# Side-chain replacements in a minibinder for a ribbon-helix-helix protein

The target is a ribbon-helix-helix domain-containing protein from Pseudomonadota.

Target sequence: MKSPVVKRSIVVAGHKTSVSLEEAFWNGMKEISSLRDMTLSELVGEIDSNRQQGNLSSAIRLFVLDYFRSRAMAAESENSPSAG

Starting minibinder: SARARRIARKQHLLRVTKKFIKAAKFFLDRVANGEIKVKDAGDDLGTPEDVRRLKILLGKMRATKRMFQRMLAAQ

Predicted complex (target, then binder):
Amino acid sequence: MKSPVVKRSIVVAGHKTSVSLEEAFWNGMKEISSLRDMTLSELVGEIDSNRQQGNLSSAIRLFVLDYFRSRAMAAESENSPSAG
Amino acid sequence: SARARRIARKQHLLRVTKKFIKAAKFFLDRVANGEIKVKDAGDDLGTPEDVRRLKILLGKMRATKRMFQRMLAAQ
Repeated sequence: MKSPVVKRSIVVAGHKTSVSLEEAFWNGMKEISSLRDMTLSELVGEIDSNRQQGNLSSAIRLFVLDYFRSRAMAAESENSPSAG
Repeated sequence: SARARRIARKQHLLRVTKKFIKAAKFFLDRVANGEIKVKDAGDDLGTPEDVRRLKILLGKMRATKRMFQRMLAAQ
């Protein structure tokens, strides 16, 4: 089983920041930024500005997991509708 | 068809959910074992609260995965 950690330099609020995440989380971030019509840097900046504790990588992991869990629950509603 | 598209979306979300479970578990196992390298996970580990929250979300993601598995098996 492979989940290699990938380190990227990202500009956050005008500053270069180094972020290390597992590949799945980077792919999730790219998908979220595309859905929200924003750059990866802008999305990271929003996550960074809203976090209260922990490092940025941990905040991103939590954000991505919660986002896709919510999407999965929404898709369940579509596939088990009262009319369906 | 619309049914086929809904099934394909669920299959996609199941695959994505499995990848996140695997990645989250990989991170949490390395944190628990003290094996996280600075290069692999940034400069430091998250706080104990960050780790606790990730464990809770991982549990919820596993429940979501099982839900999708049951729904797809009933197709």

All structures and outcomes here come from computation, and none is measured in an experiment.

## A41Q

Binder residue A41 lies in the loop between the two helices, where it grazes the target's N55. With glutamine there, the design ranks about level with the starting sequence, which remains the reference. Q41 finds no lasting partner on the target, so its amide probably has little to contribute.

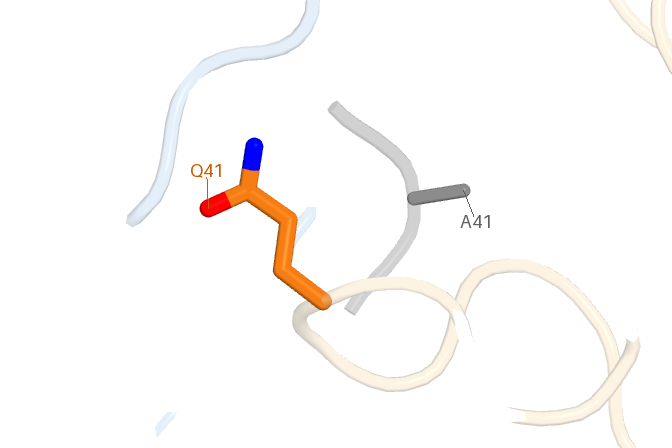
A41Q, with the old binder laid onto the new pose, the old side chain in gray and the new one in orange; target residues, blue in other close-ups, are too distant to appear. Here and below, any dashes link polar atoms that lie close in one sampled model; some don't hold up in repeat predictions, and the text doesn't count them.

## D40E and M67K

In the binder's loop, D40 has no stable contact with the target, while M67 in helix 2 rests against the target's E76. Replacing both leaves predicted affinity essentially unchanged, and neither replacement is kept.

E40 is no more engaged than D40. K67 preserves the packing on E76 and adds a salt bridge to it. Such bridges often give little at an exposed surface, where water already accommodates both charges, and that may apply here.

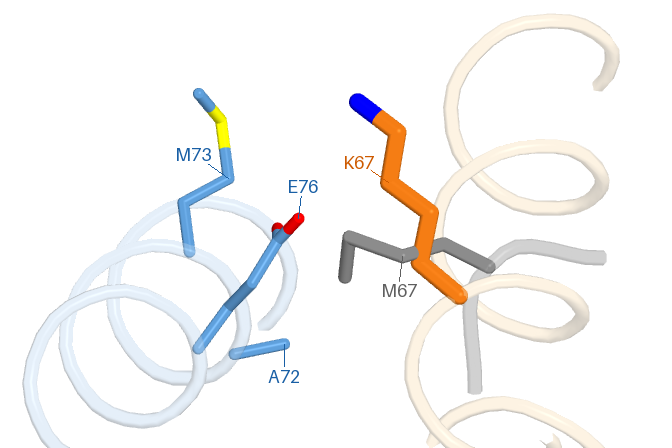
M67K beside target residues A72, M73 and E76.

## K60Q

K60, in the binder's helix 2, lies against the target's R69, bringing positive charges close together. The glutamine design scores about the same as the reference and is set aside. Q60 retains the packing without the like-charge pairing, which suggests that the repulsion costs little in the first place.

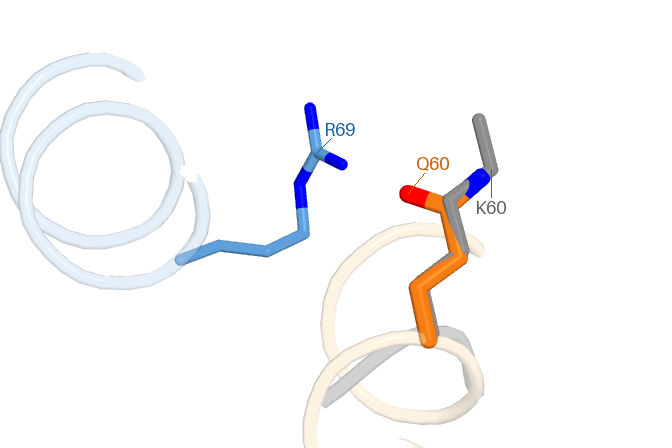
K60Q next to the target's R69.

## F26D

F26, in helix 1 of the binder, leans on S3 near the target's N-terminus. With aspartate in its place, the design ranks higher and becomes the reference.

D26 packs against the target's K2 and S3 and forms hydrogen bonds with both the backbone and the side chain of S3. Its binder neighbors join in: K22 bonds to the backbone of M1, and R30 touches K2 and bonds to the backbone of S3. This target loop offers polar groups that a phenyl ring cannot satisfy, so a small hydrogen-bond acceptor probably suits it better.

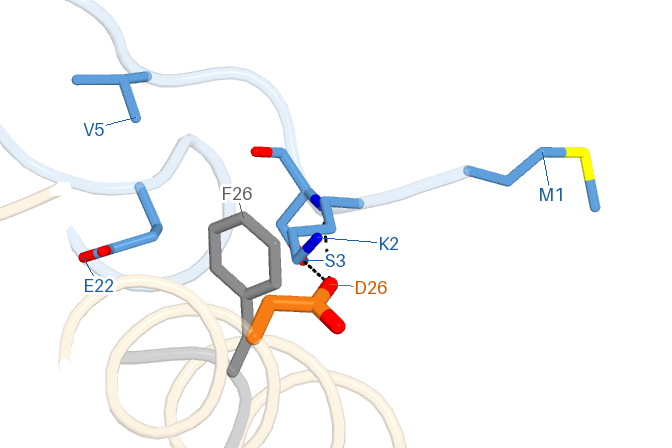
F26D among target residues M1, K2, S3, V5 and E22.

## K10L

The binder's K10, early in helix 1, touches the target's N79 and hydrogen bonds to it. Predicted affinity rises with leucine, and K10L is carried forward.

L10 itself only brushes the target's E76. Elsewhere, binder residues L13, L57 and M67 gain packing on the target's A72, D66 and M73, respectively, while binder R9 loses its salt bridge to E78. The benefit may therefore be indirect, with the helices settling differently once the lysine is gone.

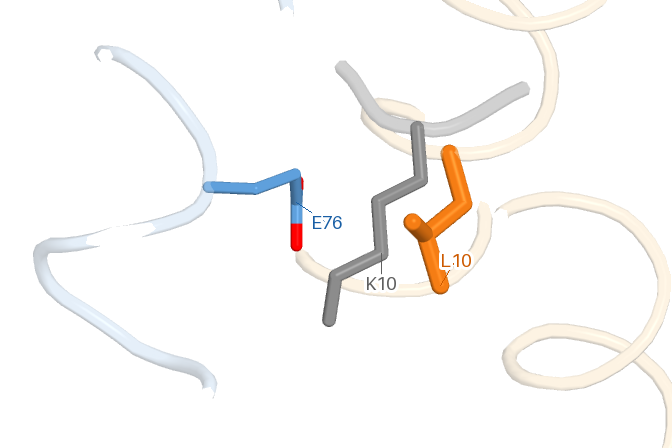
K10L near the target's E76, with the old binder laid onto the new pose.

## L10Y

The same binder position now goes from leucine, with its faint contact to the target's E76, to tyrosine. The ranking hardly moves, so leucine stays. Y10 merely skims the target's N79. Since such different side chains fare alike, removing lysine may matter more than the shape of what replaces it.

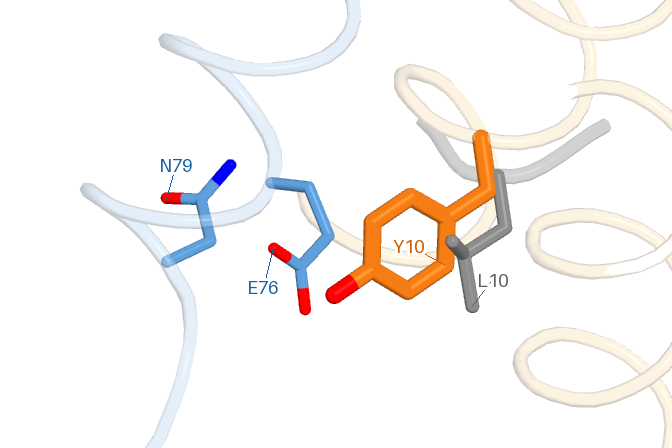
L10Y with target residues E76 and N79.

## M71I

Near the end of binder helix 2, M71 makes only glancing contact with the target's E76. Isoleucine scores on a par with the reference and is not adopted. I71 sits more firmly against E76, but a hydrophobic side chain probably gains little from covering a charged residue.

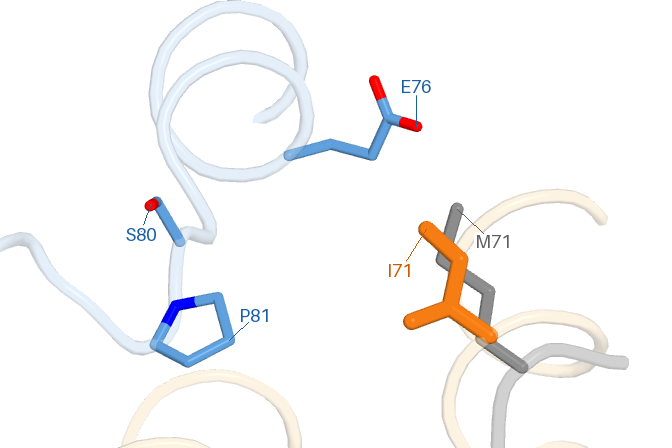
M71I alongside the target's E76, S80 and P81.

## D44T

In the reference, binder loop residue D44 contacts the target's S20 and forms a hydrogen bond with it. Threonine makes no appreciable difference to predicted affinity, and the reference stands. T44 bonds to the target's N55 instead, which looks like an exchange of polar contacts of similar value.

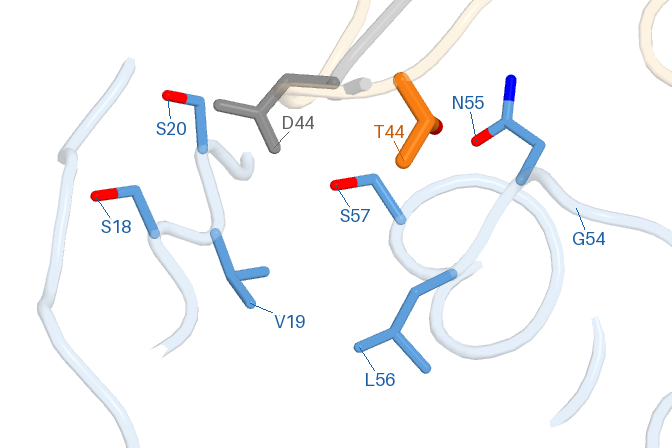
D44T with nearby target residues, including S20, G54 and N55.

## D44G and G46P

This design alters the binder's loop at D44, which bonds to the target's S20, and at G46, which lightly touches the target's N55 and S58. It ranks far higher, and both replacements enter the reference.

The backbone of G44 hydrogen bonds to N55, P46 remains in light contact with N55 and S58, and binder L54 gains packing on the target's R61. These modest changes do not readily explain so large a gain, especially as T44 also bonds to N55. Glycine permits unusual backbone angles and proline restricts them, so the pair may favor a loop shape that fits the target. Neither is tested alone, so the credit cannot be divided.

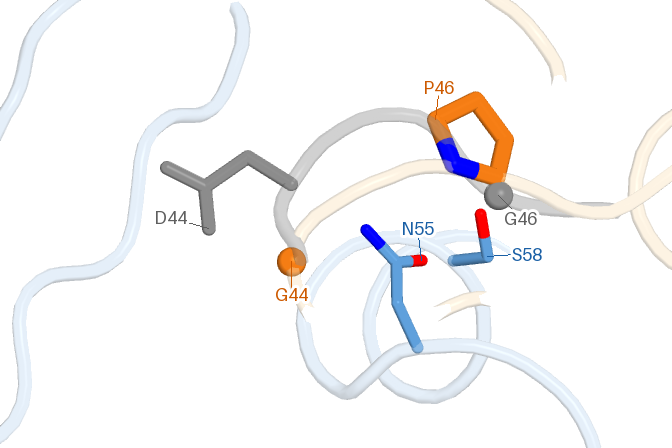
D44G and G46P by target residues N55 and S58, with the old binder laid onto the new pose.

## K19I and E35D

Binder K19, in helix 1, just reaches the target's A24, and E35 in the binder's loop forms a salt bridge with the target's K2. The double replacement roughly ties with the reference and is dropped. I19 makes the same marginal contact, while the shorter D35 loses the bridge. Unless the effects offset each other, that bridge seems dispensable.

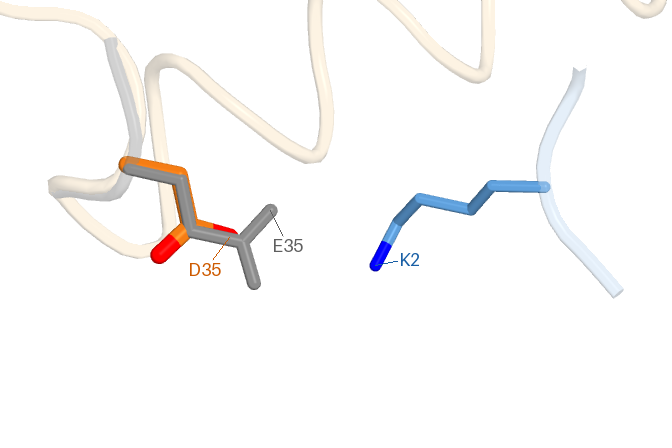
E35D and the target's K2.

## A23K

A23, in binder helix 1, sets its methyl group against the target's F25. With lysine, the design scores far below the reference, so alanine is retained.

No reliable bound arrangement emerges, which leaves the contacts of K23 unknown. The likely problem is that a long, charged side chain cannot fit where the helix approaches an aromatic residue so closely.

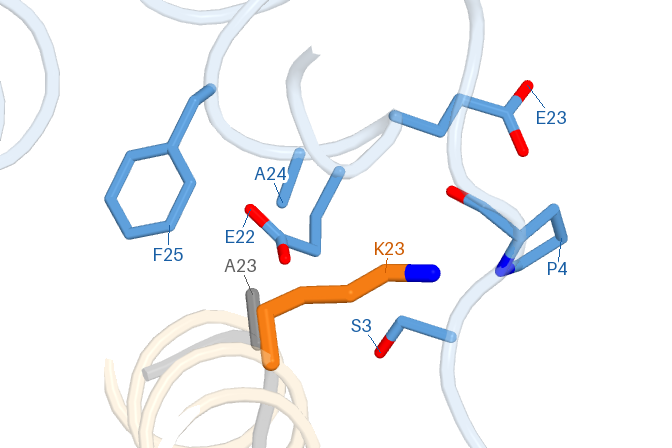
The A23K variant laid onto the earlier design's pose, near target residues including E22, A24 and F25.

## D26W

The binder's D26 lies against the target's K2 and S3 and hydrogen bonds to S3. Predicted affinity falls sharply when it becomes tryptophan, and the reference keeps aspartate.

W26 contacts the target's V5 instead. Binder K22 loses its bond to M1, and binder R30 lets go of K2 and S3. The bulky ring cannot accept hydrogen bonds as the carboxylate does, and it appears to disrupt the surrounding polar network as well.

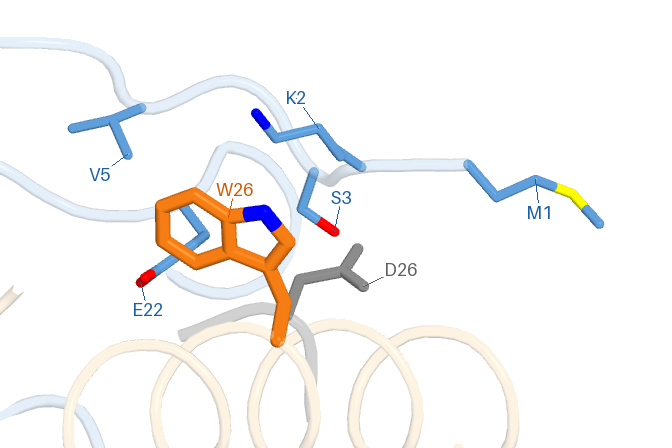
D26W amid the target's M1, K2, S3, V5 and E22.

## A2I and K22H

Both positions belong to binder helix 1: A2 has no persistent target contact, and K22 hydrogen bonds to the backbone of the target's M1. This design ranks lower and is discarded.

I2 remains unengaged, and H22 keeps the bond to M1. Elsewhere, binder L13, M61 and F68 lose their packing on the target's A72, F68 and E76, respectively. Binder R6 and R9 gain polar contacts with the target's N79 and E78, though R9 also nears the target's positive R71. The lost packing may explain the drop, but it cannot be assigned to either replacement.

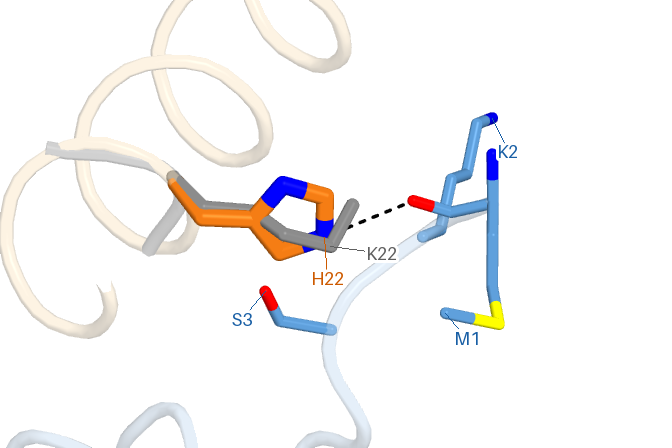
K22H with target residues M1, K2 and S3.

## R3L

R3 sits at the start of binder helix 1 with no regular partner on the target. Predicted affinity holds steady with leucine, and the reference is unchanged. L3 does not engage the target either, as expected for a position outside the interface.

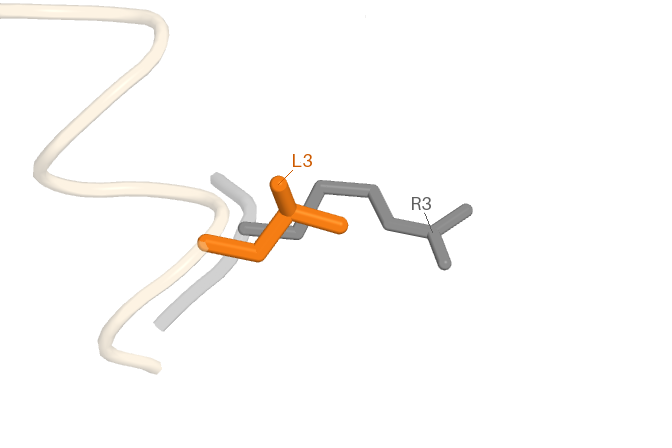
R3L, with no target residue close enough to draw.

## F20I and F68Y

Binder F20, in helix 1, covers a hydrophobic patch made of the target's A24, F25, V64, L65 and F68. The binder's own F68, in helix 2, touches the target's A72 and E76. Together, the replacements score about even with the reference and are not carried forward.

I20 keeps V64, L65 and F68 but no longer reaches A24 or F25. Y68 packs against A72 and bonds to its backbone, and binder H12 gains a hydrogen bond to the target's E31. Gains and losses may cancel.

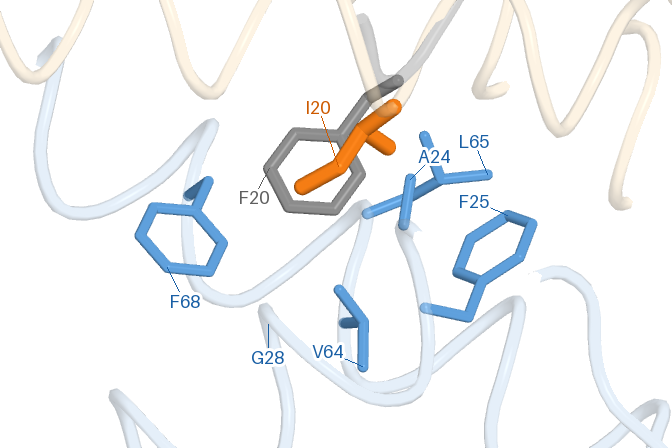
F20I facing target residues A24, F25, G28, V64, L65 and F68.

## L10H and D26A

In binder helix 1, L10 grazes the target's E76, while D26 packs against the target's K2 and hydrogen bonds to S3. The design with both replaced scores below the reference, which stays as it is.

H10 only brushes the target's N79. A26 makes no hydrogen bonds to S3, and binder R30 loses its packing on K2 as binder E35 loses its salt bridge there. Given the other results at position 26, the missing aspartate is the likelier cause, although H10 may contribute.

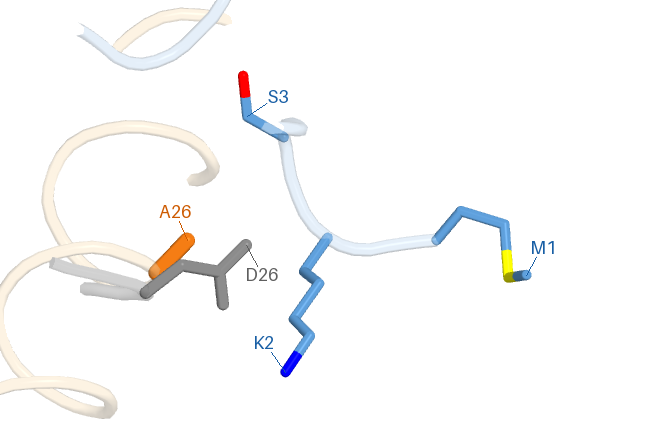
D26A beside the target's M1, K2 and S3.

## R9V

R9, in binder helix 1, forms a salt bridge with the target's E76 in the current reference. Valine leaves the ranking much where it is and is not kept. V9 has no consistent target contact, so this is another salt bridge that appears to add little.

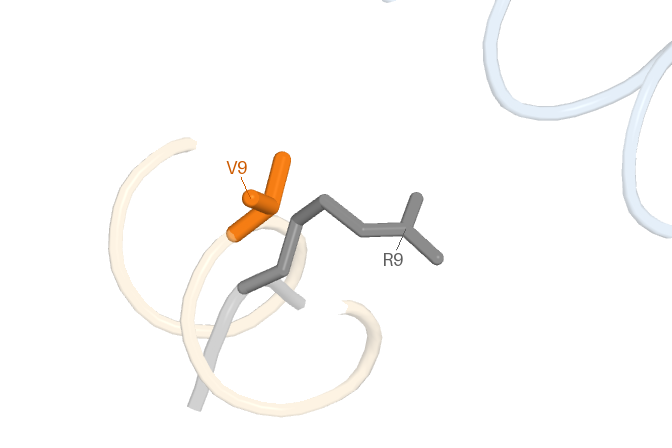
R9V, with the old binder laid onto the new pose and no target residue near enough to show.

## F20L

Binder F20 is now replaced on its own, over the patch formed by the target's A24, F25, V64, L65 and F68. The leucine design scores above the reference and takes its place.

L20 reaches the whole patch, including A24 and F25, which isoleucine misses. Binder H12 bonds to the target's E31 and binder L57 gains the target's R69, while some packing by binder L13, M61 and M67 is lost. The H12 bond also appears in designs with no gain, so it is unlikely to be the whole explanation. Leucine may simply fit the patch more comfortably than a rigid ring.

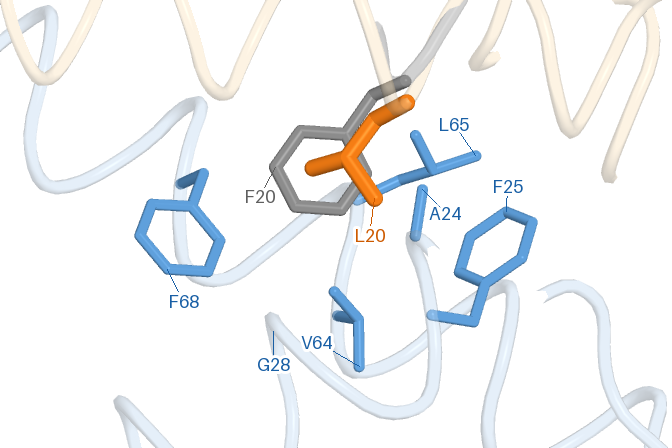
F20L against the target's A24, F25, G28, V64, L65 and F68.

## R30A and T64A

R30, in binder helix 1, bonds to the backbone of the target's S3, forms a salt bridge with E22 and lies against the like-charged K2. T64, in binder helix 2, skims the target's R69 and A72. With alanine at both, predicted affinity is about the same, and the reference holds.

A30 retains only a faint contact with K2, while A64 packs against R69. The arginine's favorable bonds may be offset by repulsion from K2, or A64 may compensate for their loss.

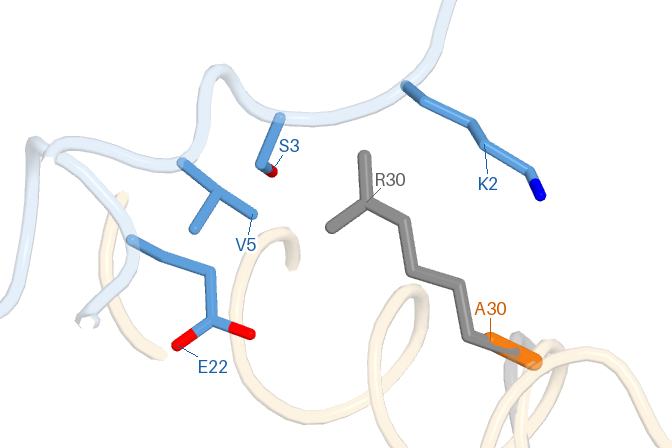
R30A near target residues K2, S3, V5 and E22.

## K10L, F20L, F26D, D44G and G46P together

The best design overall carries these five replacements and ranks far higher than the starting minibinder, with a confidently predicted interface.

Final sequence: SARARRIARLQHLLRVTKKLIKAAKDFLDRVANGEIKVKDAGDGLPTPEDVRRLKILLGKMRATKRMFQRMLAAQ

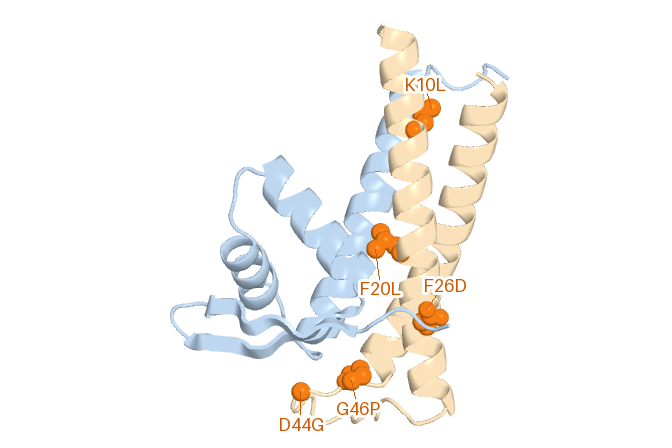
The whole final complex, with the target in pale blue, the binder in pale orange and the side chains that differ from the start as orange spheres.

## What this target wants from a binder

The predictions favor a hydrophobic center with closely fitted side chains. Leucine does best at binder position 20, over the target's A24, F25, V64, L65 and F68, and a small alanine suits position 23 beside the target's F25. Binder L13, V16, L54, L57 and M61 extend the packing along the target helix from R61 to R69, although none of them is varied here.

At the target's N-terminus, the preference is polar: aspartate at binder position 26 accepts hydrogen bonds from S3. In the binder's loop, G44 and P46 are favored as a pair near the target's N55. At binder position 10, uncharged leucine or tyrosine is preferred to lysine.

The main things to avoid are a long, charged residue at binder position 23 and an aromatic ring in place of D26. Adding peripheral salt bridges, or changing residues that do not reach the target, generally does little for predicted affinity.